# Substitutions in an antibody Fv against janus-B

The target was sex-regulated protein janus-B from Ixodes.

Target sequence: MSAASFESIPTVKLDNGRFKYILIKVHDKNDDSRTKLIVRGSAGAAYHSDIFDSESAKIEAIQGLELECLGGGRIIHNPDRKEIKVFGYSQGYGQADHSKTVEILKNFYPNYDSITFSNEGY

Starting Fv, numbered sequentially along each chain: VH: DVQLVESGGGLVQPGGSRKLSCAASGFTFSDYNMHWVRQAPEKGLEWVAYINKIRGNTYYADTVKGRFTISRDNPKNTLFLQMTSLRSEDTAMYYCARLSTYRHTDSYGLDVWGAGTTVTVSS VL: DIQLTQSPASLAVSLGQRVTISCRASESVTDMGDSYLQWYQQKPGQPPKLLIYANTNLHSGVPARFSGSGSGTDFSLNIHPVEEDDIAMYFCQQTDELPQTFGGGTKLEIK

All structures and binding changes came from computer predictions, not from laboratory measurements.

## Threonine in place of light Met32, tyrosine in place of light Glu97

Light Met32 lay against the target's Arg18, Phe19, Lys20 and Arg74, while light Glu97 hydrogen-bonded to its Gly121 backbone. This mutant was a poorer predicted binder than the starting Fv, which remained the reference. Light Tyr97 met Gly121 without the bond, and light Thr32, probably too short, made no steady contact.

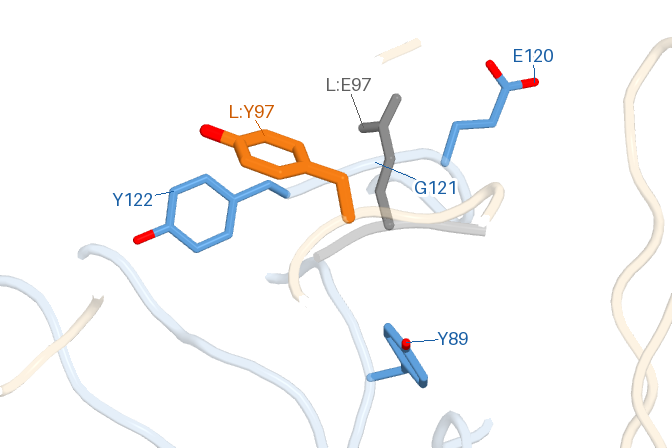
Tyrosine (orange) in place of light Glu97 (gray), with target Tyr89, Glu120, Gly121 and Tyr122 (blue). Each close-up shows one of several predicted models, with close polar atoms joined by dashes; the text follows the consensus of the predictions, so the two can differ.

## Methionine in place of heavy Tyr59, leucine in place of light Glu97

Heavy Tyr59 packed against target Gln95 and bonded to its backbone; light Glu97 bonded to target Gly121. Predicted affinity rose, making this mutant the reference. Heavy Met59 touched both Tyr89 and Gln95, light Leu97 rested on Gly121, and heavy Tyr50 and Asn57 gained bonds to the target backbone. Nonpolar packing may have outweighed the lost bonds, though neither substitution was tested alone.

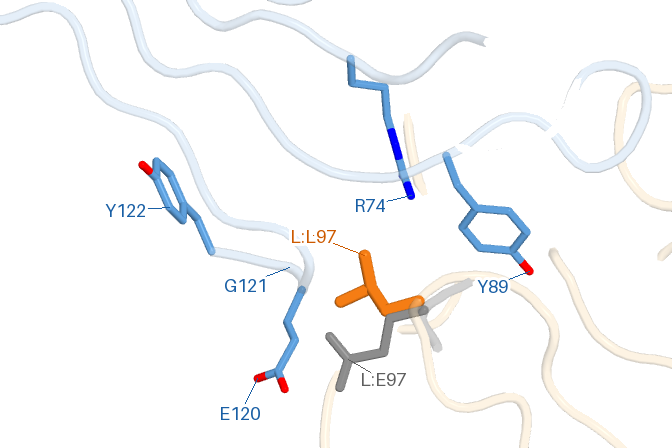
Leucine in place of light Glu97, with target Arg74, Tyr89 and Gly121.

## Asparagine in place of heavy Arg55, aspartate in place of light Gly33

Neither original residue steadily touched the target in the reference. The pair was predicted to be neutral and was not kept. Heavy Asn55 bonded to the backbone of target Cys69 and Tyr93, while light Asp33 made no lasting contact. Light Met32 slipped off Arg18 and Arg74, perhaps cancelling any gain.

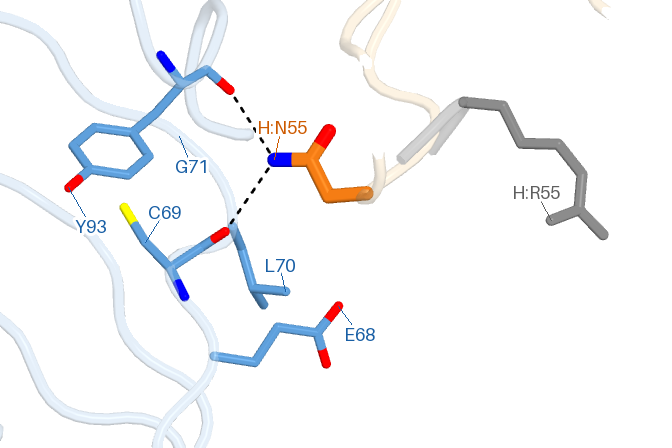
Asparagine in place of heavy Arg55, old binder overlaid on the new pose, with target Cys69 and Tyr93.

## Tryptophan in place of heavy Asn52, glutamate in place of light Asp96

Heavy Asn52 bonded to the target's Tyr93 backbone, and light Asp96 formed a salt bridge with its Arg74. The mutant was far less likely to bind, by the model. Light Glu96 preserved the bridge, and heavy Trp52 reached Gly92 and Tyr93. However, heavy Asn57 and Met59 lost contacts, suggesting that the bulky ring disturbed its neighbours.

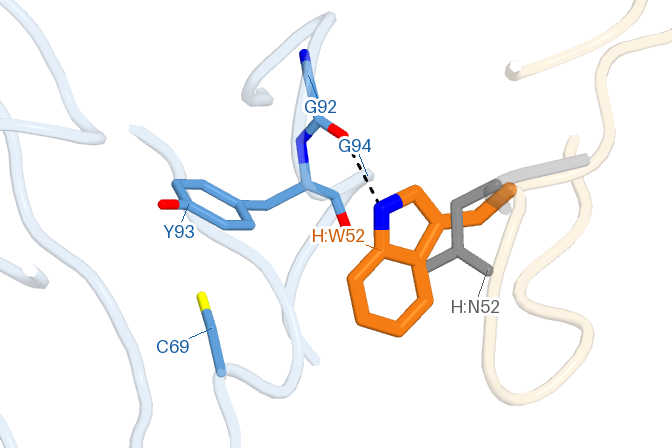
Tryptophan in place of heavy Asn52, with target Gly92, Tyr93 and Gly94.

## Lysine in place of heavy Tyr108, valine in place of light Leu98

Heavy Tyr108 leaned on target Gln91, and light Leu98 on target Tyr89. These substitutions were predicted to weaken binding. Light Val98 still met Tyr89, but heavy Lys108 only grazed Gln91, so losing the aromatic surface was a plausible cause.

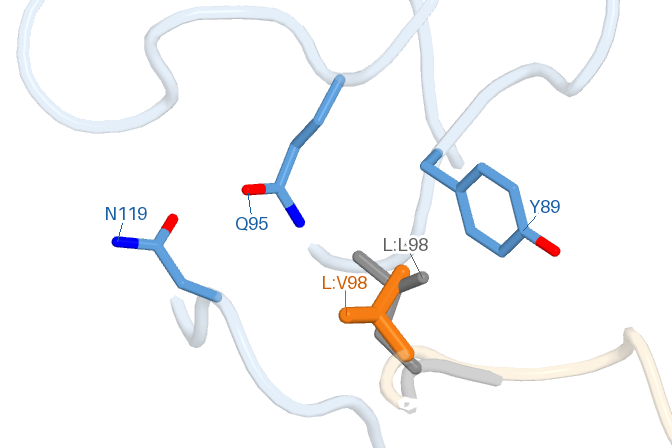
Valine in place of light Leu98, with target Tyr89, Gln95 and Asn119.

## Asparagine in place of heavy Arg55, glutamate in place of heavy Thr101

Both original residues lacked steady target contacts. The combination was predicted to be beneficial and became the reference. Heavy Asn55 again bonded to target Cys69 and Tyr93, and heavy Asn52 now bonded to Gly92 and packed on Tyr93. Heavy Glu101 made no stable contact. Since heavy Asn55 also appeared in a neutral mutant, its partner substitution apparently mattered, for reasons the contacts left unclear.

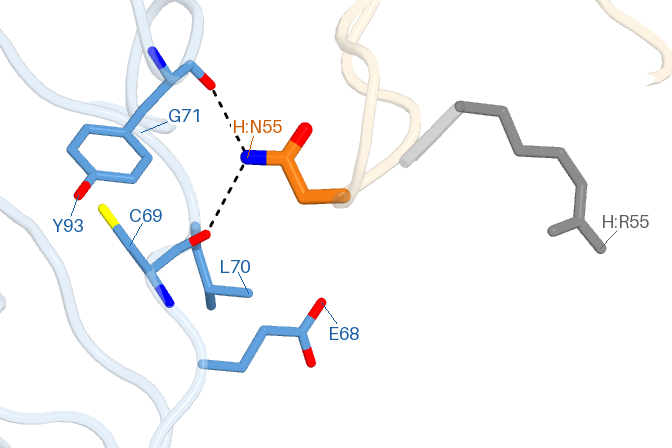
Asparagine in place of heavy Arg55, old binder overlaid on the new pose, with target Cys69, Leu70 and Tyr93.

## Isoleucine in place of heavy Leu99, arginine in place of light Gln100

Heavy Leu99 packed against target Gln91, and light Gln100 hydrogen-bonded to target Tyr89. Predicted affinity fell sharply. Both replacements only brushed the target, and heavy Tyr50 and light Thr95 lost their packing on Gln91. This region seemed sensitive to side-chain shape.

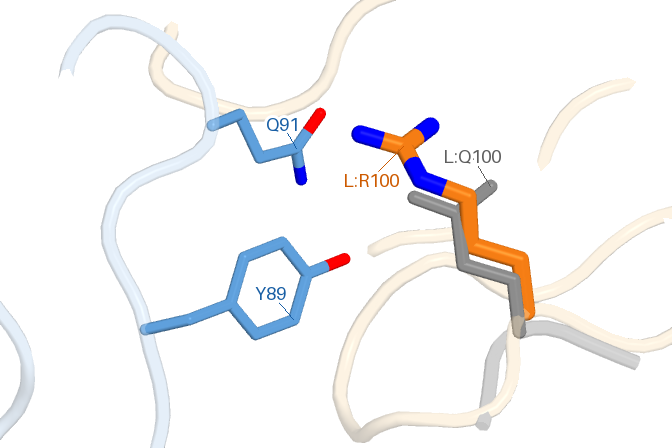
Arginine in place of light Gln100, with target Tyr89 and Gln91.

## Glycine in place of heavy Leu99, glutamate in place of light Met32

Heavy Leu99 supported target Gln91, while light Met32 covered target Arg18, Phe19, Lys20 and Arg74. The mutant was a much poorer predicted binder. Heavy Gly99 lost contact, and light Glu32 formed no salt bridge despite the basic surroundings. Opposite charge apparently could not replace nonpolar packing.

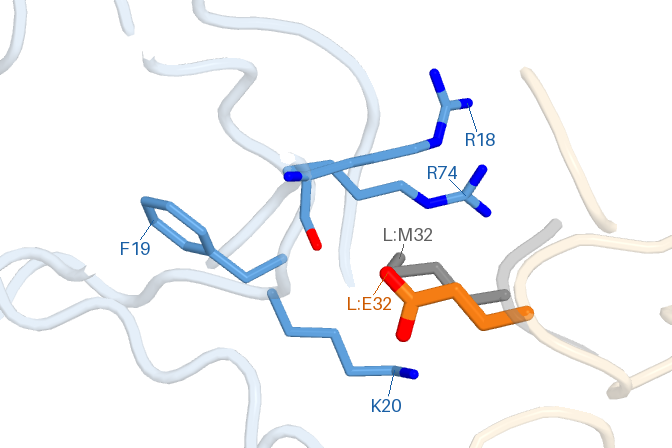
Glutamate in place of light Met32, with target Arg18, Phe19, Lys20 and Arg74.

## Tryptophan in place of light Met32, tyrosine in place of light Leu98

Light Met32 occupied the same target patch, and light Leu98 touched target Tyr89 and Gly121. The pair was predicted to be strongly deleterious. Light Tyr98 additionally reached Asn119 and Glu120, but light Trp32 merely skimmed Arg18, and light Gln100 lost its bond to Tyr89. The rigid rings probably fitted less well.

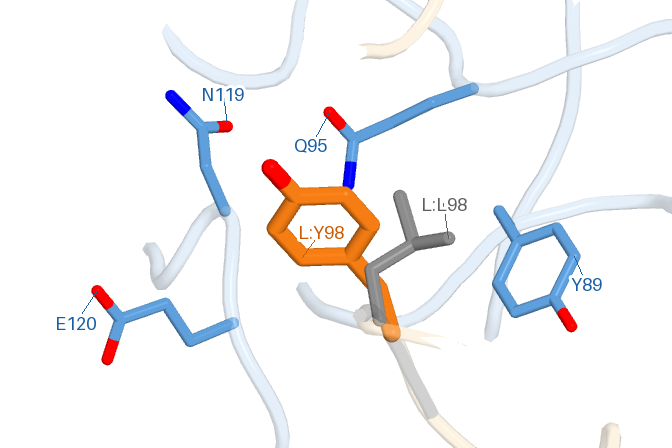
Tyrosine in place of light Leu98, with target Tyr89, Asn119 and Glu120.

## Proline in place of heavy Asn57, glycine in place of light Met32

Heavy Asn57 bonded to the backbone of target Leu70 and Tyr93; light Met32 lay on the patch around target Phe19. By the model, this mutant was less likely to bind. Proline cannot donate hydrogen bonds, heavy Asn55 lost its bonds too, and light Gly32 had no side chain to pack. Either substitution could have been responsible.

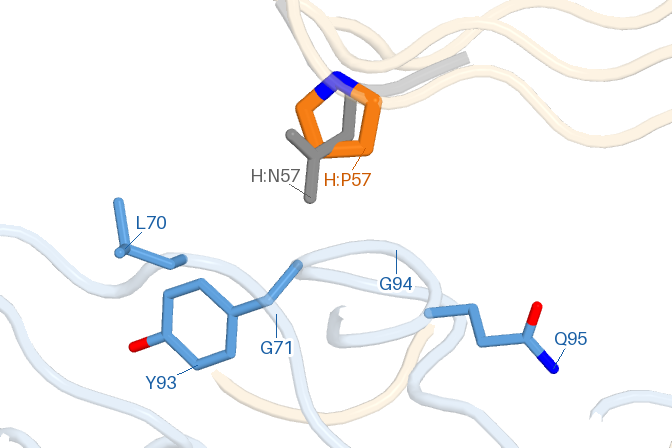
Proline in place of heavy Asn57, with target Leu70, Tyr93 and Gly94.

## Methionine in place of both heavy Asn33 and heavy Leu99

Heavy Asn33 bonded to the backbone of target Gln91 and Gly92, and heavy Leu99 packed against Gln91. The changes were predicted to weaken binding greatly. Heavy Met33 touched Gly94 instead, heavy Met99 hardly reached Gln91, and heavy Tyr50 lost its bonds to this target loop. The loop's exposed backbone likely needed polar partners.

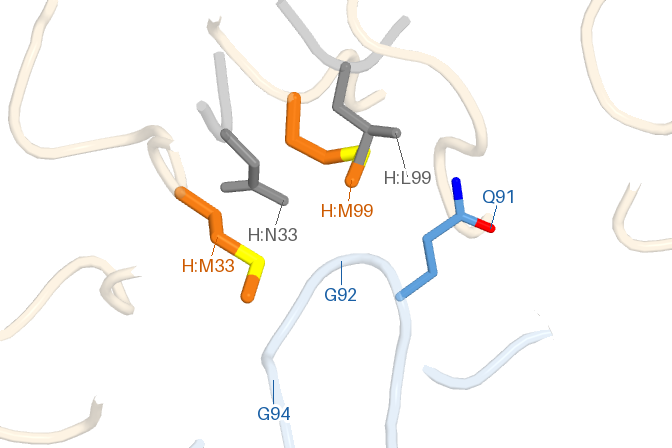
Methionines in place of heavy Asn33 and Leu99, with target Gln91, Gly92 and Gly94.

## Histidine in place of heavy Arg103, asparagine in place of heavy Ser107

Heavy Arg103 formed a salt bridge with target Asp53, while heavy Ser107 scarcely met target Gln91. Predicted affinity was about unchanged, and the reference stayed. Heavy His103 only grazed Tyr47, and heavy Asn107 remained marginal, suggesting that the bridge contributed little.

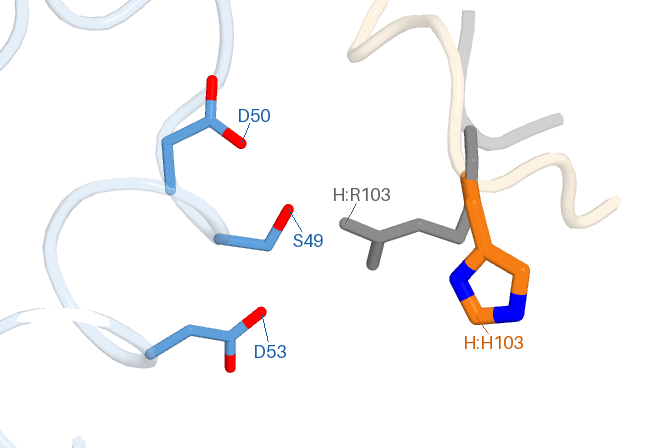
Histidine in place of heavy Arg103, with target Ser49, Asp50 and Asp53.

## Aspartate in place of heavy Ile54, leucine in place of heavy Ser107

Heavy Ile54 had no steady contact, and heavy Ser107 just brushed target Gln91. This mutant was a better predicted binder and became the reference. Heavy Leu107 packed against target Tyr47, while heavy Asp106 exchanged that contact for bonds to Ser90 and Gln91. Covering the aromatic ring plausibly helped, although heavy Asp54 might have contributed without direct contact.

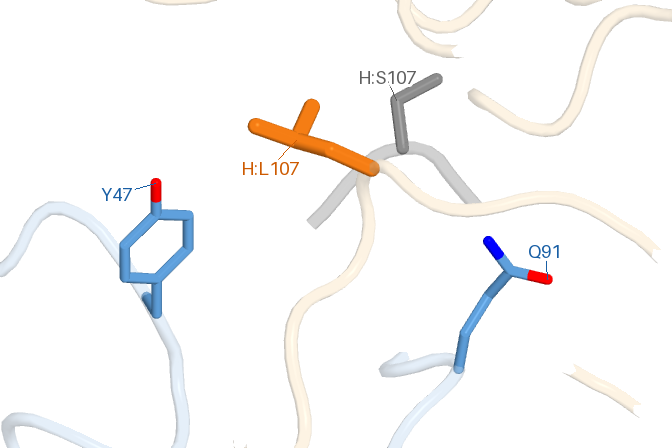
Leucine in place of heavy Ser107, with target Tyr47 and Gln91.

## Aspartate in place of heavy Tyr50, leucine in place of light Gln100

Heavy Tyr50 packed against target Gln91 and Gly94 and bonded to their backbones; light Gln100 bonded to target Tyr89 and Gln91. Predicted affinity fell. Heavy Asp50 lost contact, and light Leu100 merely packed on Tyr89. The missing hydrogen bonds probably explained the decline.

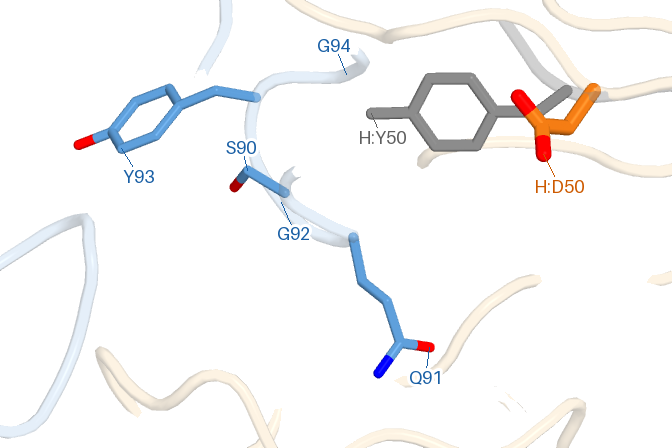
Aspartate in place of heavy Tyr50, with the target loop from Ser90 to Gly94.

## Methionine in place of heavy Asn33, isoleucine in place of light Leu97

Heavy Asn33 bonded to target Gln91 and Gly92, and light Leu97 touched target Phe87 and Gly121. The pair was predicted to be deleterious. Light Ile97 lost Phe87, while heavy Met33 packed without bonding. As in the other heavy Met33 mutant, heavy Tyr50 lost its Gln91 and Gly94 bonds, suggesting that asparagine helped position it.

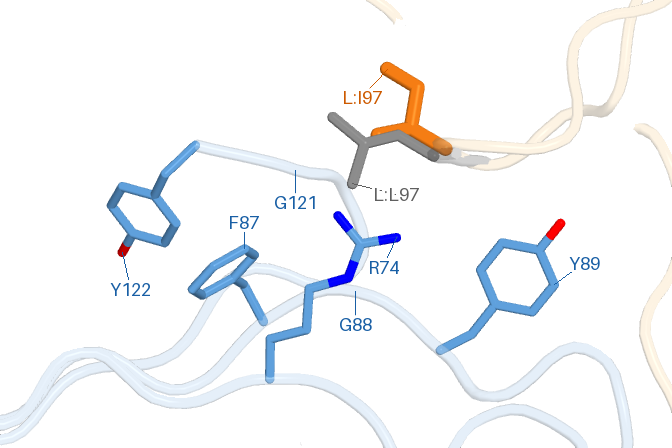
Isoleucine in place of light Leu97, with target Phe87, Tyr89 and Gly121.

## Phenylalanine in place of both heavy Tyr50 and heavy Tyr108

Heavy Tyr50 bonded to target Gln91 and Gly94, and the heavy Tyr108 backbone to Gln91. This mutant was less likely to bind, by the model. Heavy Phe50 kept only its packing on Gly94, and heavy Phe108 scarcely touched Gln91. At least one hydroxyl seemed important, most plausibly that of heavy Tyr50.

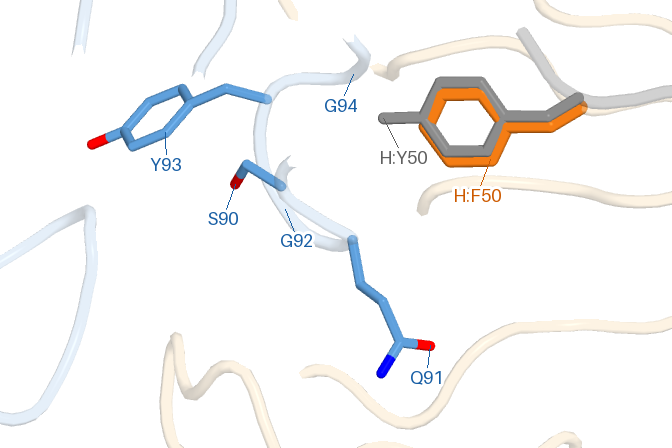
Phenylalanine in place of heavy Tyr50, with the target loop from Ser90 to Gly94.

## The resulting Fv and the target's preferences

The best design carried heavy Asp54, Asn55, Met59, Glu101 and Leu107, plus light Leu97. It was a far better predicted binder than the start, with a confidently modelled interface.

Final sequence: VH: DVQLVESGGGLVQPGGSRKLSCAASGFTFSDYNMHWVRQAPEKGLEWVAYINKDNGNTMYADTVKGRFTISRDNPKNTLFLQMTSLRSEDTAMYYCARLSEYRHTDLYGLDVWGAGTTVTVSS VL: DIQLTQSPASLAVSLGQRVTISCRASESVTDMGDSYLQWYQQKPGQPPKLLIYANTNLHSGVPARFSGSGSGTDFSLNIHPVEEDDIAMYFCQQTDLLPQTFGGGTKLEIK

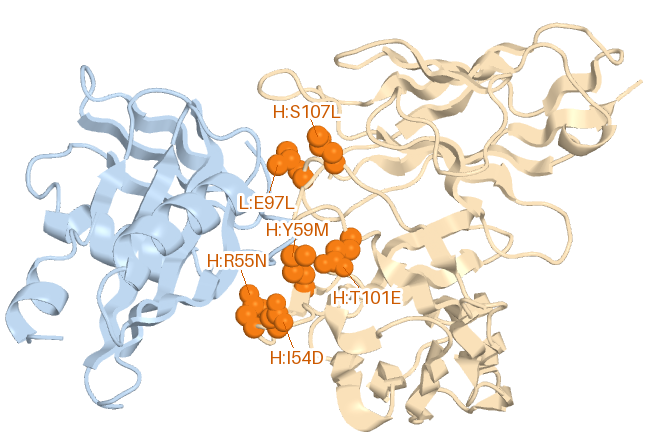
The final complex, with the target pale blue, the binder pale orange and the changed side chains as orange spheres.

The predictions favored hydrogen-bonding partners for the target's Tyr89 to Gln95 stretch, especially Gln91: asparagines at heavy 33, 52, 55 and 57, heavy Tyr50 and Asp106, and light Gln100. Heavy Leu99 and Tyr108 appeared to complete the fit around Gln91.

They also favored aliphatic side chains against the target's aromatic rings: heavy Leu107 on Tyr47, heavy Met59 and light Leu98 on Tyr89, light Leu97 on Phe87, and light Met32 on Phe19. Light Asp31 and Asp96 supplied acidic partners for the target's Arg18 and Arg74 patch.

Although substitutions always came in pairs, the predictions argued against replacing light Met32 or heavy Leu99, adding bulk at heavy 52, or removing the polar groups that held the target's Gln91 loop.